# Reading an antibody interface on a Nitrospirota adhesin-like domain

The surface covered here is a stretch of β-strands, largely hydrophobic, bordered by glycine-rich loops and short helices. It belongs to a surface-adhesin protein E-like domain-containing protein from Nitrospirota, and the binder is an antibody Fv.

Target: MHAEWVAVEKNNELAGIMTVYVDPDTIRRKGNLVTMWQLIDFMTMQGGRSPSRFSSTKIQKEFDCAEERLRLLAFTNFWGNMGTGEPSGAYVEGGNWVAVEPDSINQALWEVACNKQ

Starting design: VH: DVQLQESGPSLVKPSQTLSLTCSVTGDSIILGRWSWIRKFPGNRLEYMGYVMFGDVAVYNPSLKSRISITRDTSKNQYYLDLNSVTTEDTATYYCANTWDDYWGQGTLVTVSA VL: DIVLTQSPATLSVTPGNSVSLSCRASQSIGNYLHWYQQKSHESPRLLIKAASQSVSGIPSRFSGSGSGTDFTLSINSVETEDFGMYFCQQESSLLLTFGGGTKLEIK

Numbering runs sequentially along each chain. Binder residues are marked VH or VL, and unmarked residues are the target's. Every structure and verdict reflects how a computer model sees the interface, and none was measured in a laboratory.

## Mutant 1

What does VH D55Y do in CDR-H2?

The modelled interaction gets weaker. The aspartate's hydrogen bond to target N106 gives way to tyrosine packing on I105. The pose shifts, and although VH T73 gains a bond to E13, VH G54, V56 and V58 lose contacts with the strands. The larger ring probably displaces the loop.

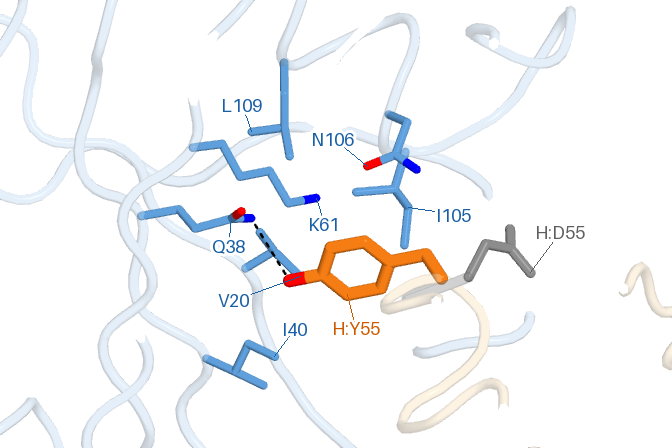
VH D55Y near target K61, I105 and N106, with the old binder laid onto the new pose, the old side chain gray, the new one orange and target residues blue. Here and below, any dashes link polar atoms that lie close in one sampled model; only those that persist from model to model count as bonds in the text.

## Mutant 2

How does VL Y32H + VL S93N fare?

It is predicted to improve binding and becomes the working design. In CDR-L1, histidine keeps tyrosine's packing on target P51 and adds a hydrogen bond to S52. In CDR-L3, asparagine brushes A90 and Y91, where serine made no lasting contact. Either edit could be responsible.

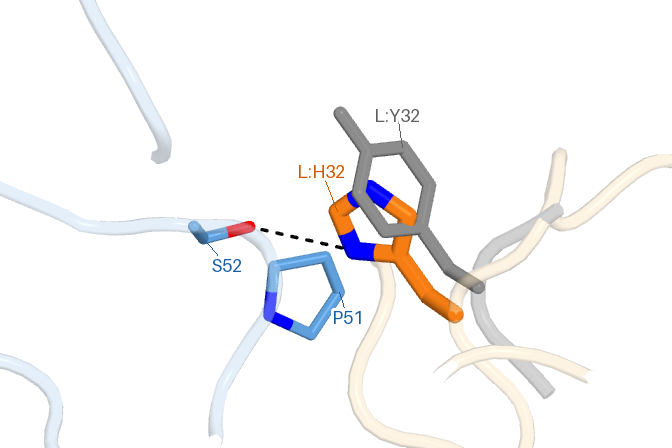
VL Y32H beside target P51 and S52.

## Mutant 3

What follows from VH V56W + VH V58M + VH D100S + VL N93W?

The calculation strongly disfavors it and cannot place the binder reliably. VH V56 had packed on target I59, L72 and F75, and VH V58 on F75 and Y91, while the other positions touched only lightly. Crowding over the strands is plausible, but no edit can be singled out.

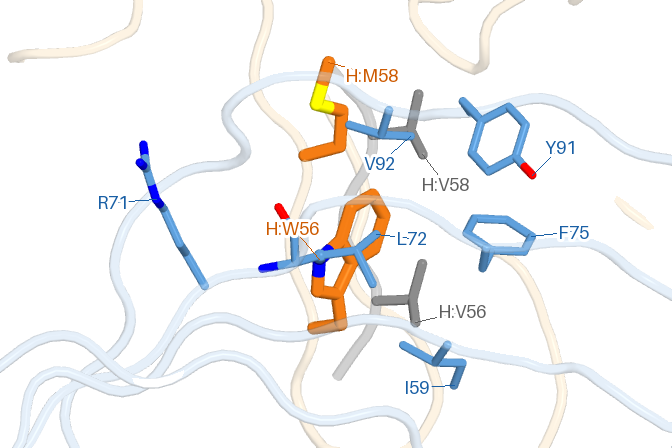
VH V56W + VH V58M with target I59, L72, F75 and Y91.

## Mutant 4

Where does VH Y50L + VH D55S + VH D100N + VL N31M lead?

The modelled interface deteriorates sharply. VH S55 still bonds to target N106, now through backbone, while the other edits erase light contacts with F75, G48, R49 and P51. Despite gains at Y91 and N96, VH V56 loses I59 and F75, and VH V58 loses F75. That loosened hydrophobic packing may explain the decline.

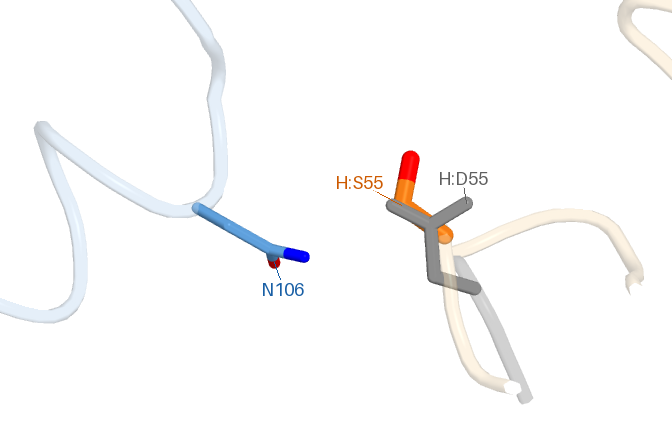
VH D55S beside target N106.

## Mutant 5

What is the effect of VL H32L?

It is predicted to be tolerated, with no clear gain, so histidine stays. Leucine packs on target P51 but cannot hydrogen-bond to S52. Covering the proline's nonpolar ring seems to be enough here.

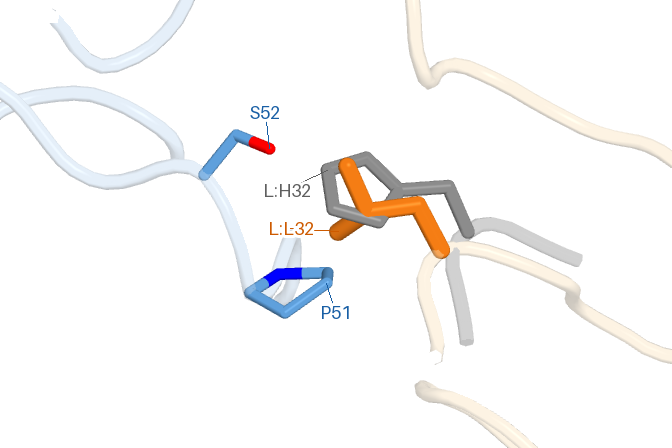
VL H32L beside target P51 and S52.

## Mutant 6

How does the model judge VH L31D + VH A57G + VL N93S + VL L95I?

The set is predicted to be very damaging. In CDR-H1, leucine had packed on target I17, F42 and Q46, whereas aspartate contacts only Q46, adding a hydrogen bond. The other edits concern glancing contacts. A carboxylate facing a hydrophobic patch is the likeliest culprit, though it is not tested alone.

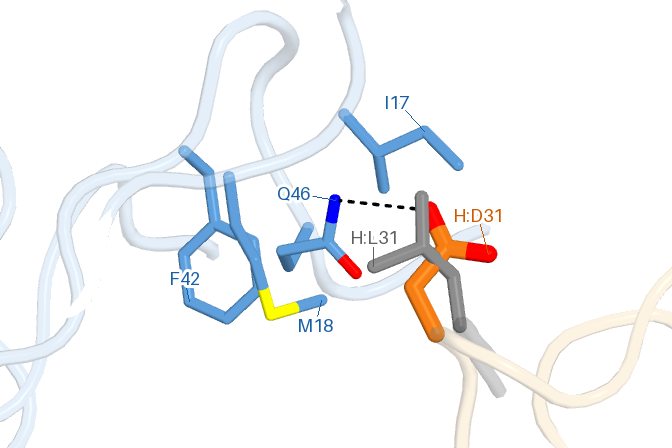
VH L31D with target I17, F42 and Q46.

## Mutant 7

What happens with VH V58K in CDR-H2?

It is predicted to impair binding. Lysine bonds to the backbone of target G94 but abandons valine's packing on F75 and Y91, and neighboring VH V56 loses I59 and F75. The polar contact apparently cannot repay the lost hydrophobic ones.

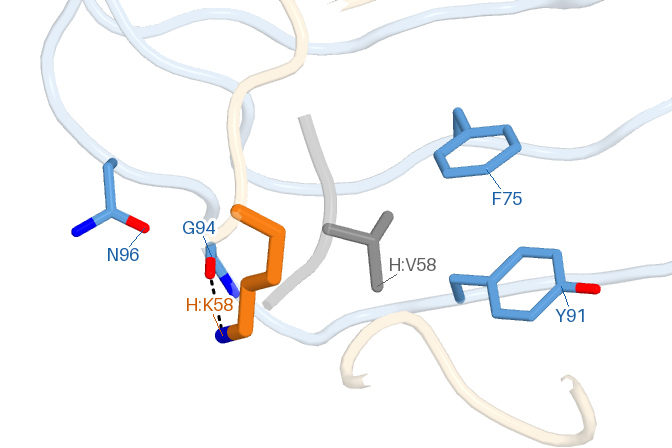
VH V58K with target F75, Y91 and G94.

## Mutant 8

What comes of VH G54F + VL H32Y?

The modelled interaction is about unchanged, and neither edit is kept. Phenylalanine preserves the backbone bond to target K61 and adds packing on L14, M18, V20, I40 and I105. Tyrosine packs on P51 and S52, while the bond to S52 passes to VL E91. VH V56 loses I59, which might offset the gains, but the contacts do not settle this.

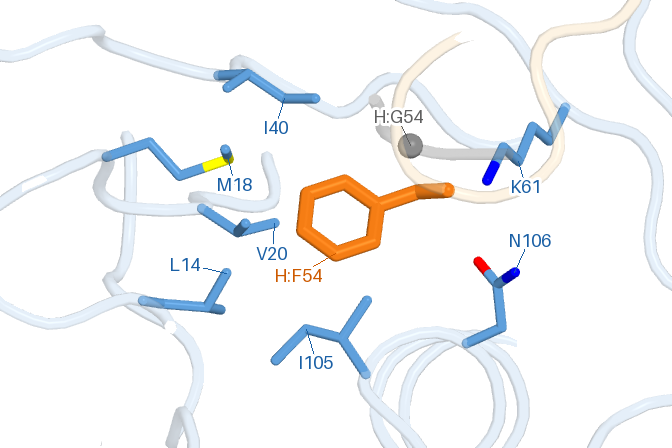
VH G54F among target L14, M18, V20, I40, K61 and I105.

## Mutant 9

How does VL L94H perform in CDR-L3?

It is predicted to be advantageous and joins the working design. Leucine had packed on target F75, G89 and A90. Histidine packs on F75 and Y91 and hydrogen-bonds to the G89 backbone, so a polar ring may suit this border between aromatic side chains and exposed backbone. VH T98 and VH W99 also gain bonds to R49 and G47, although VH R33 comes near the like-charged R49.

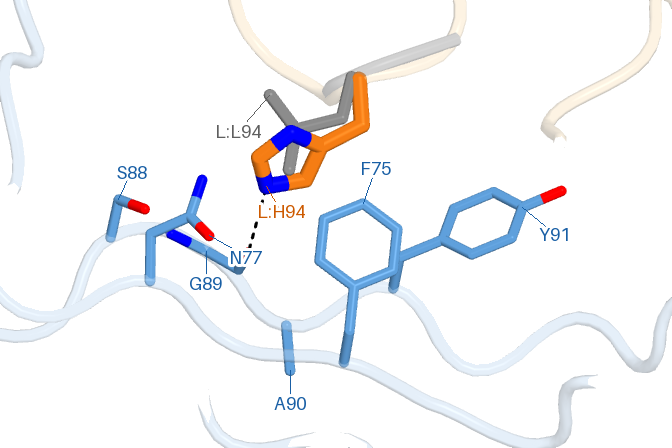
VL L94H with target F75, G89, A90 and Y91.

## Mutant 10

What results from VH V56F + VL H94V?

The modelled interaction gets much weaker. Phenylalanine keeps target L72 and F75 but loses I59. Valine packs on F75, G89, A90 and Y91 without histidine's hydrogen bond, and the bond from VH I67 to N96 also disappears. Poor fit at either edited site could contribute.

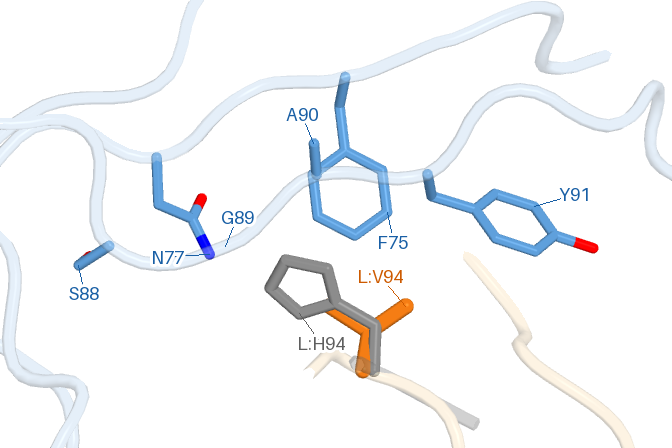
VL H94V with target F75, G89, A90 and Y91.

## Mutant 11

What does the calculation make of VH L31F?

It is heavily disfavored. Phenylalanine retains leucine's contacts with target I17, F42 and Q46 and adds M18. However, VH W99 loses its bond to G47 and its packing on G48. The ring may disturb the adjoining target loop, which suggests that size matters as well as hydrophobicity.

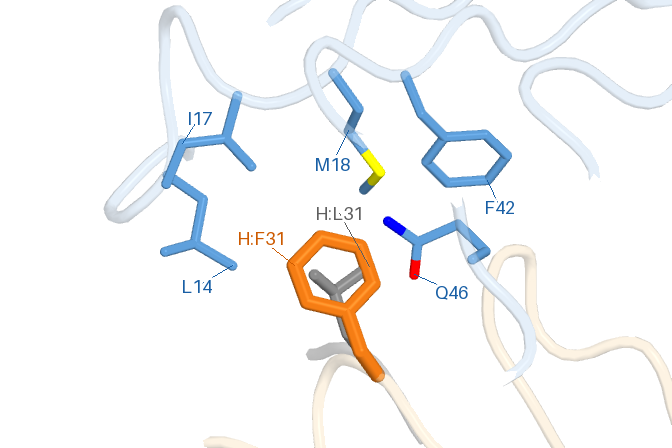
VH L31F with target I17, M18, F42 and Q46.

## Mutant 12

How does VH V56I + VL G30S + VL H32Y + VL H94F compare?

The modelled interface holds level, and the working design stands. Isoleucine keeps valine's partners, and VL S30, like glycine, stays clear of the target. Tyrosine covers P51 without bonding to S52. Phenylalanine packs on F75, G89, A90 and Y91, hinting that a ring can serve at VL 94 without the hydrogen bond.

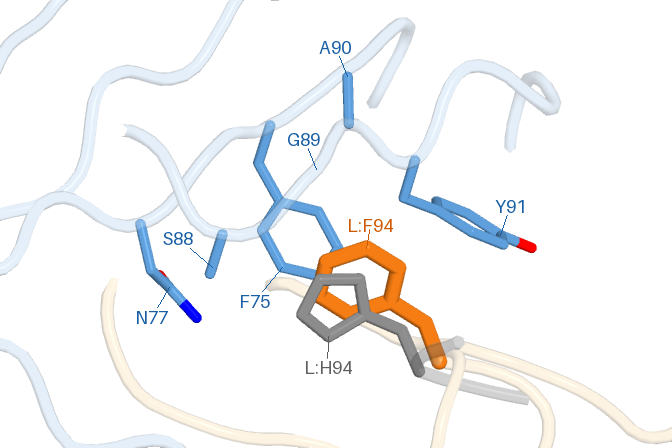
VL H94F with target F75, G89, A90 and Y91.

## Mutant 13

What about VH V56I + VL S52T + VL S92K + VL N93S?

These edits are predicted to be tolerated but bring no advantage and are dropped. Isoleucine again covers target I59, L72 and F75. None of the new VL side chains makes a lasting contact, and only a light touch on Y91 is given up. VH W99 loses its bond to G47 without evident net cost.

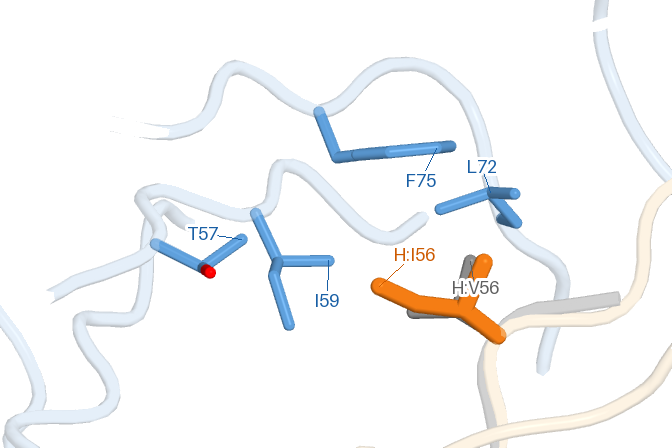
VH V56I with target I59, L72 and F75.

## Mutant 14

What is the verdict on VL H34L in CDR-L1?

It is predicted to be damaging. Histidine had packed on target R49, while leucine has no stable target contact. VL K49 picks up packing on the arginine, but the bonds from VH T98 to R49 and VH W99 to G47 vanish. Histidine may help seat this loop between the chains.

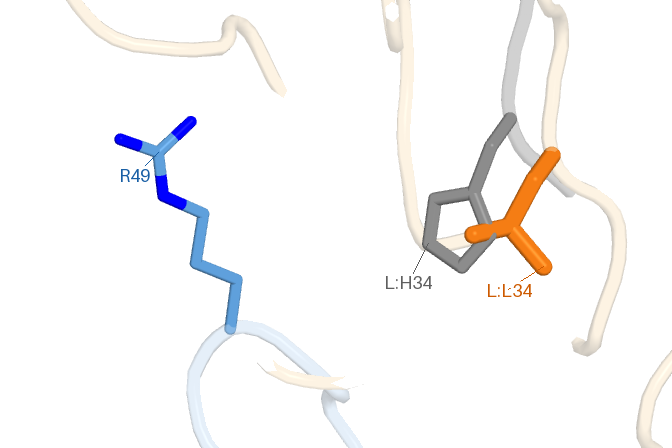
VL H34L near target R49.

## Mutant 15

How does VH F53P + VH V56I + VH D100Y + VL L95R turn out?

The modelled interface improves, and this becomes the working design. Proline packs on target M18 and F42, replacing phenylalanine's contacts with F42, F54 and T57, while isoleucine keeps valine's partners. In CDR-H3, tyrosine packs on G48, which aspartate only grazed. In CDR-L3, arginine bonds to Y91, where leucine had no lasting contact.

Elsewhere, VL H94 gains a bond to S88, and VH R33 no longer lies close to R49, though the VH T98–R49 and VH W99–G47 bonds are lost. The credit cannot be divided among the edits.

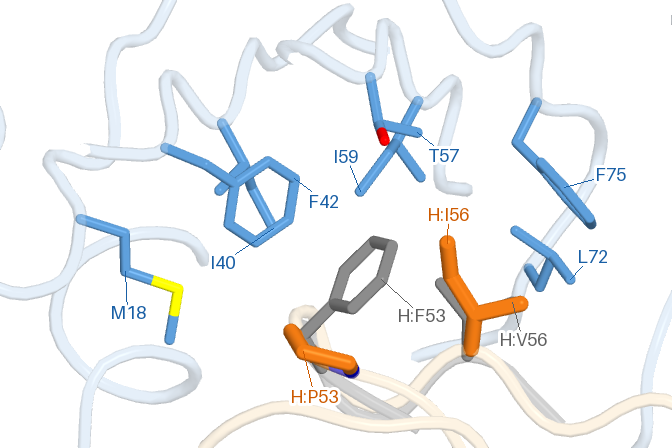
VH F53P + VH V56I with target M18, F42, I59, L72 and F75.

## What the target wants

Mutant 15 is the best design overall, with a confidently modelled interface and far better predicted binding than the start. It carries VH F53P + VH V56I + VH D100Y + VL Y32H + VL S93N + VL L94H + VL L95R.

Final design: VH: DVQLQESGPSLVKPSQTLSLTCSVTGDSIILGRWSWIRKFPGNRLEYMGYVMPGDIAVYNPSLKSRISITRDTSKNQYYLDLNSVTTEDTATYYCANTWYDYWGQGTLVTVSA VL: DIVLTQSPATLSVTPGNSVSLSCRASQSIGNHLHWYQQKSHESPRLLIKAASQSVSGIPSRFSGSGSGTDFTLSINSVETEDFGMYFCQQESNHRLTFGGGTKLEIK

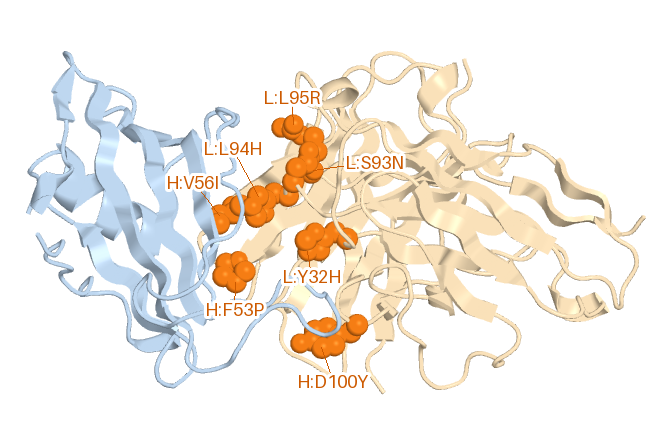
The final complex, with the target pale blue, the binder pale orange and side chains that differ from the start as orange spheres.

The predictions favor moderate-sized aliphatic side chains on the hydrophobic patches: leucine at VH 31 against target I17 and F42, valine or isoleucine at VH 56 against I59, L72 and F75, and valine at VH 58 against F75 and Y91.

Around these patches, they favor histidine at VL 94, with phenylalanine a possible alternative, histidine at VL 34, and aspartate over tyrosine at VH 55, facing target N106. VL 32 can cover P51 with histidine, leucine or tyrosine. VH W99 and VL E91 hold the target's Q46–F54 loop in the final model, though neither is varied.

The calculations argue against charge or aromatic bulk at VH 31 and lysine at VH 58. Large rings at VH 56 are also suspect, although they appear only alongside other edits. Extra contacts are a poor guide when they come at the expense of the existing fit.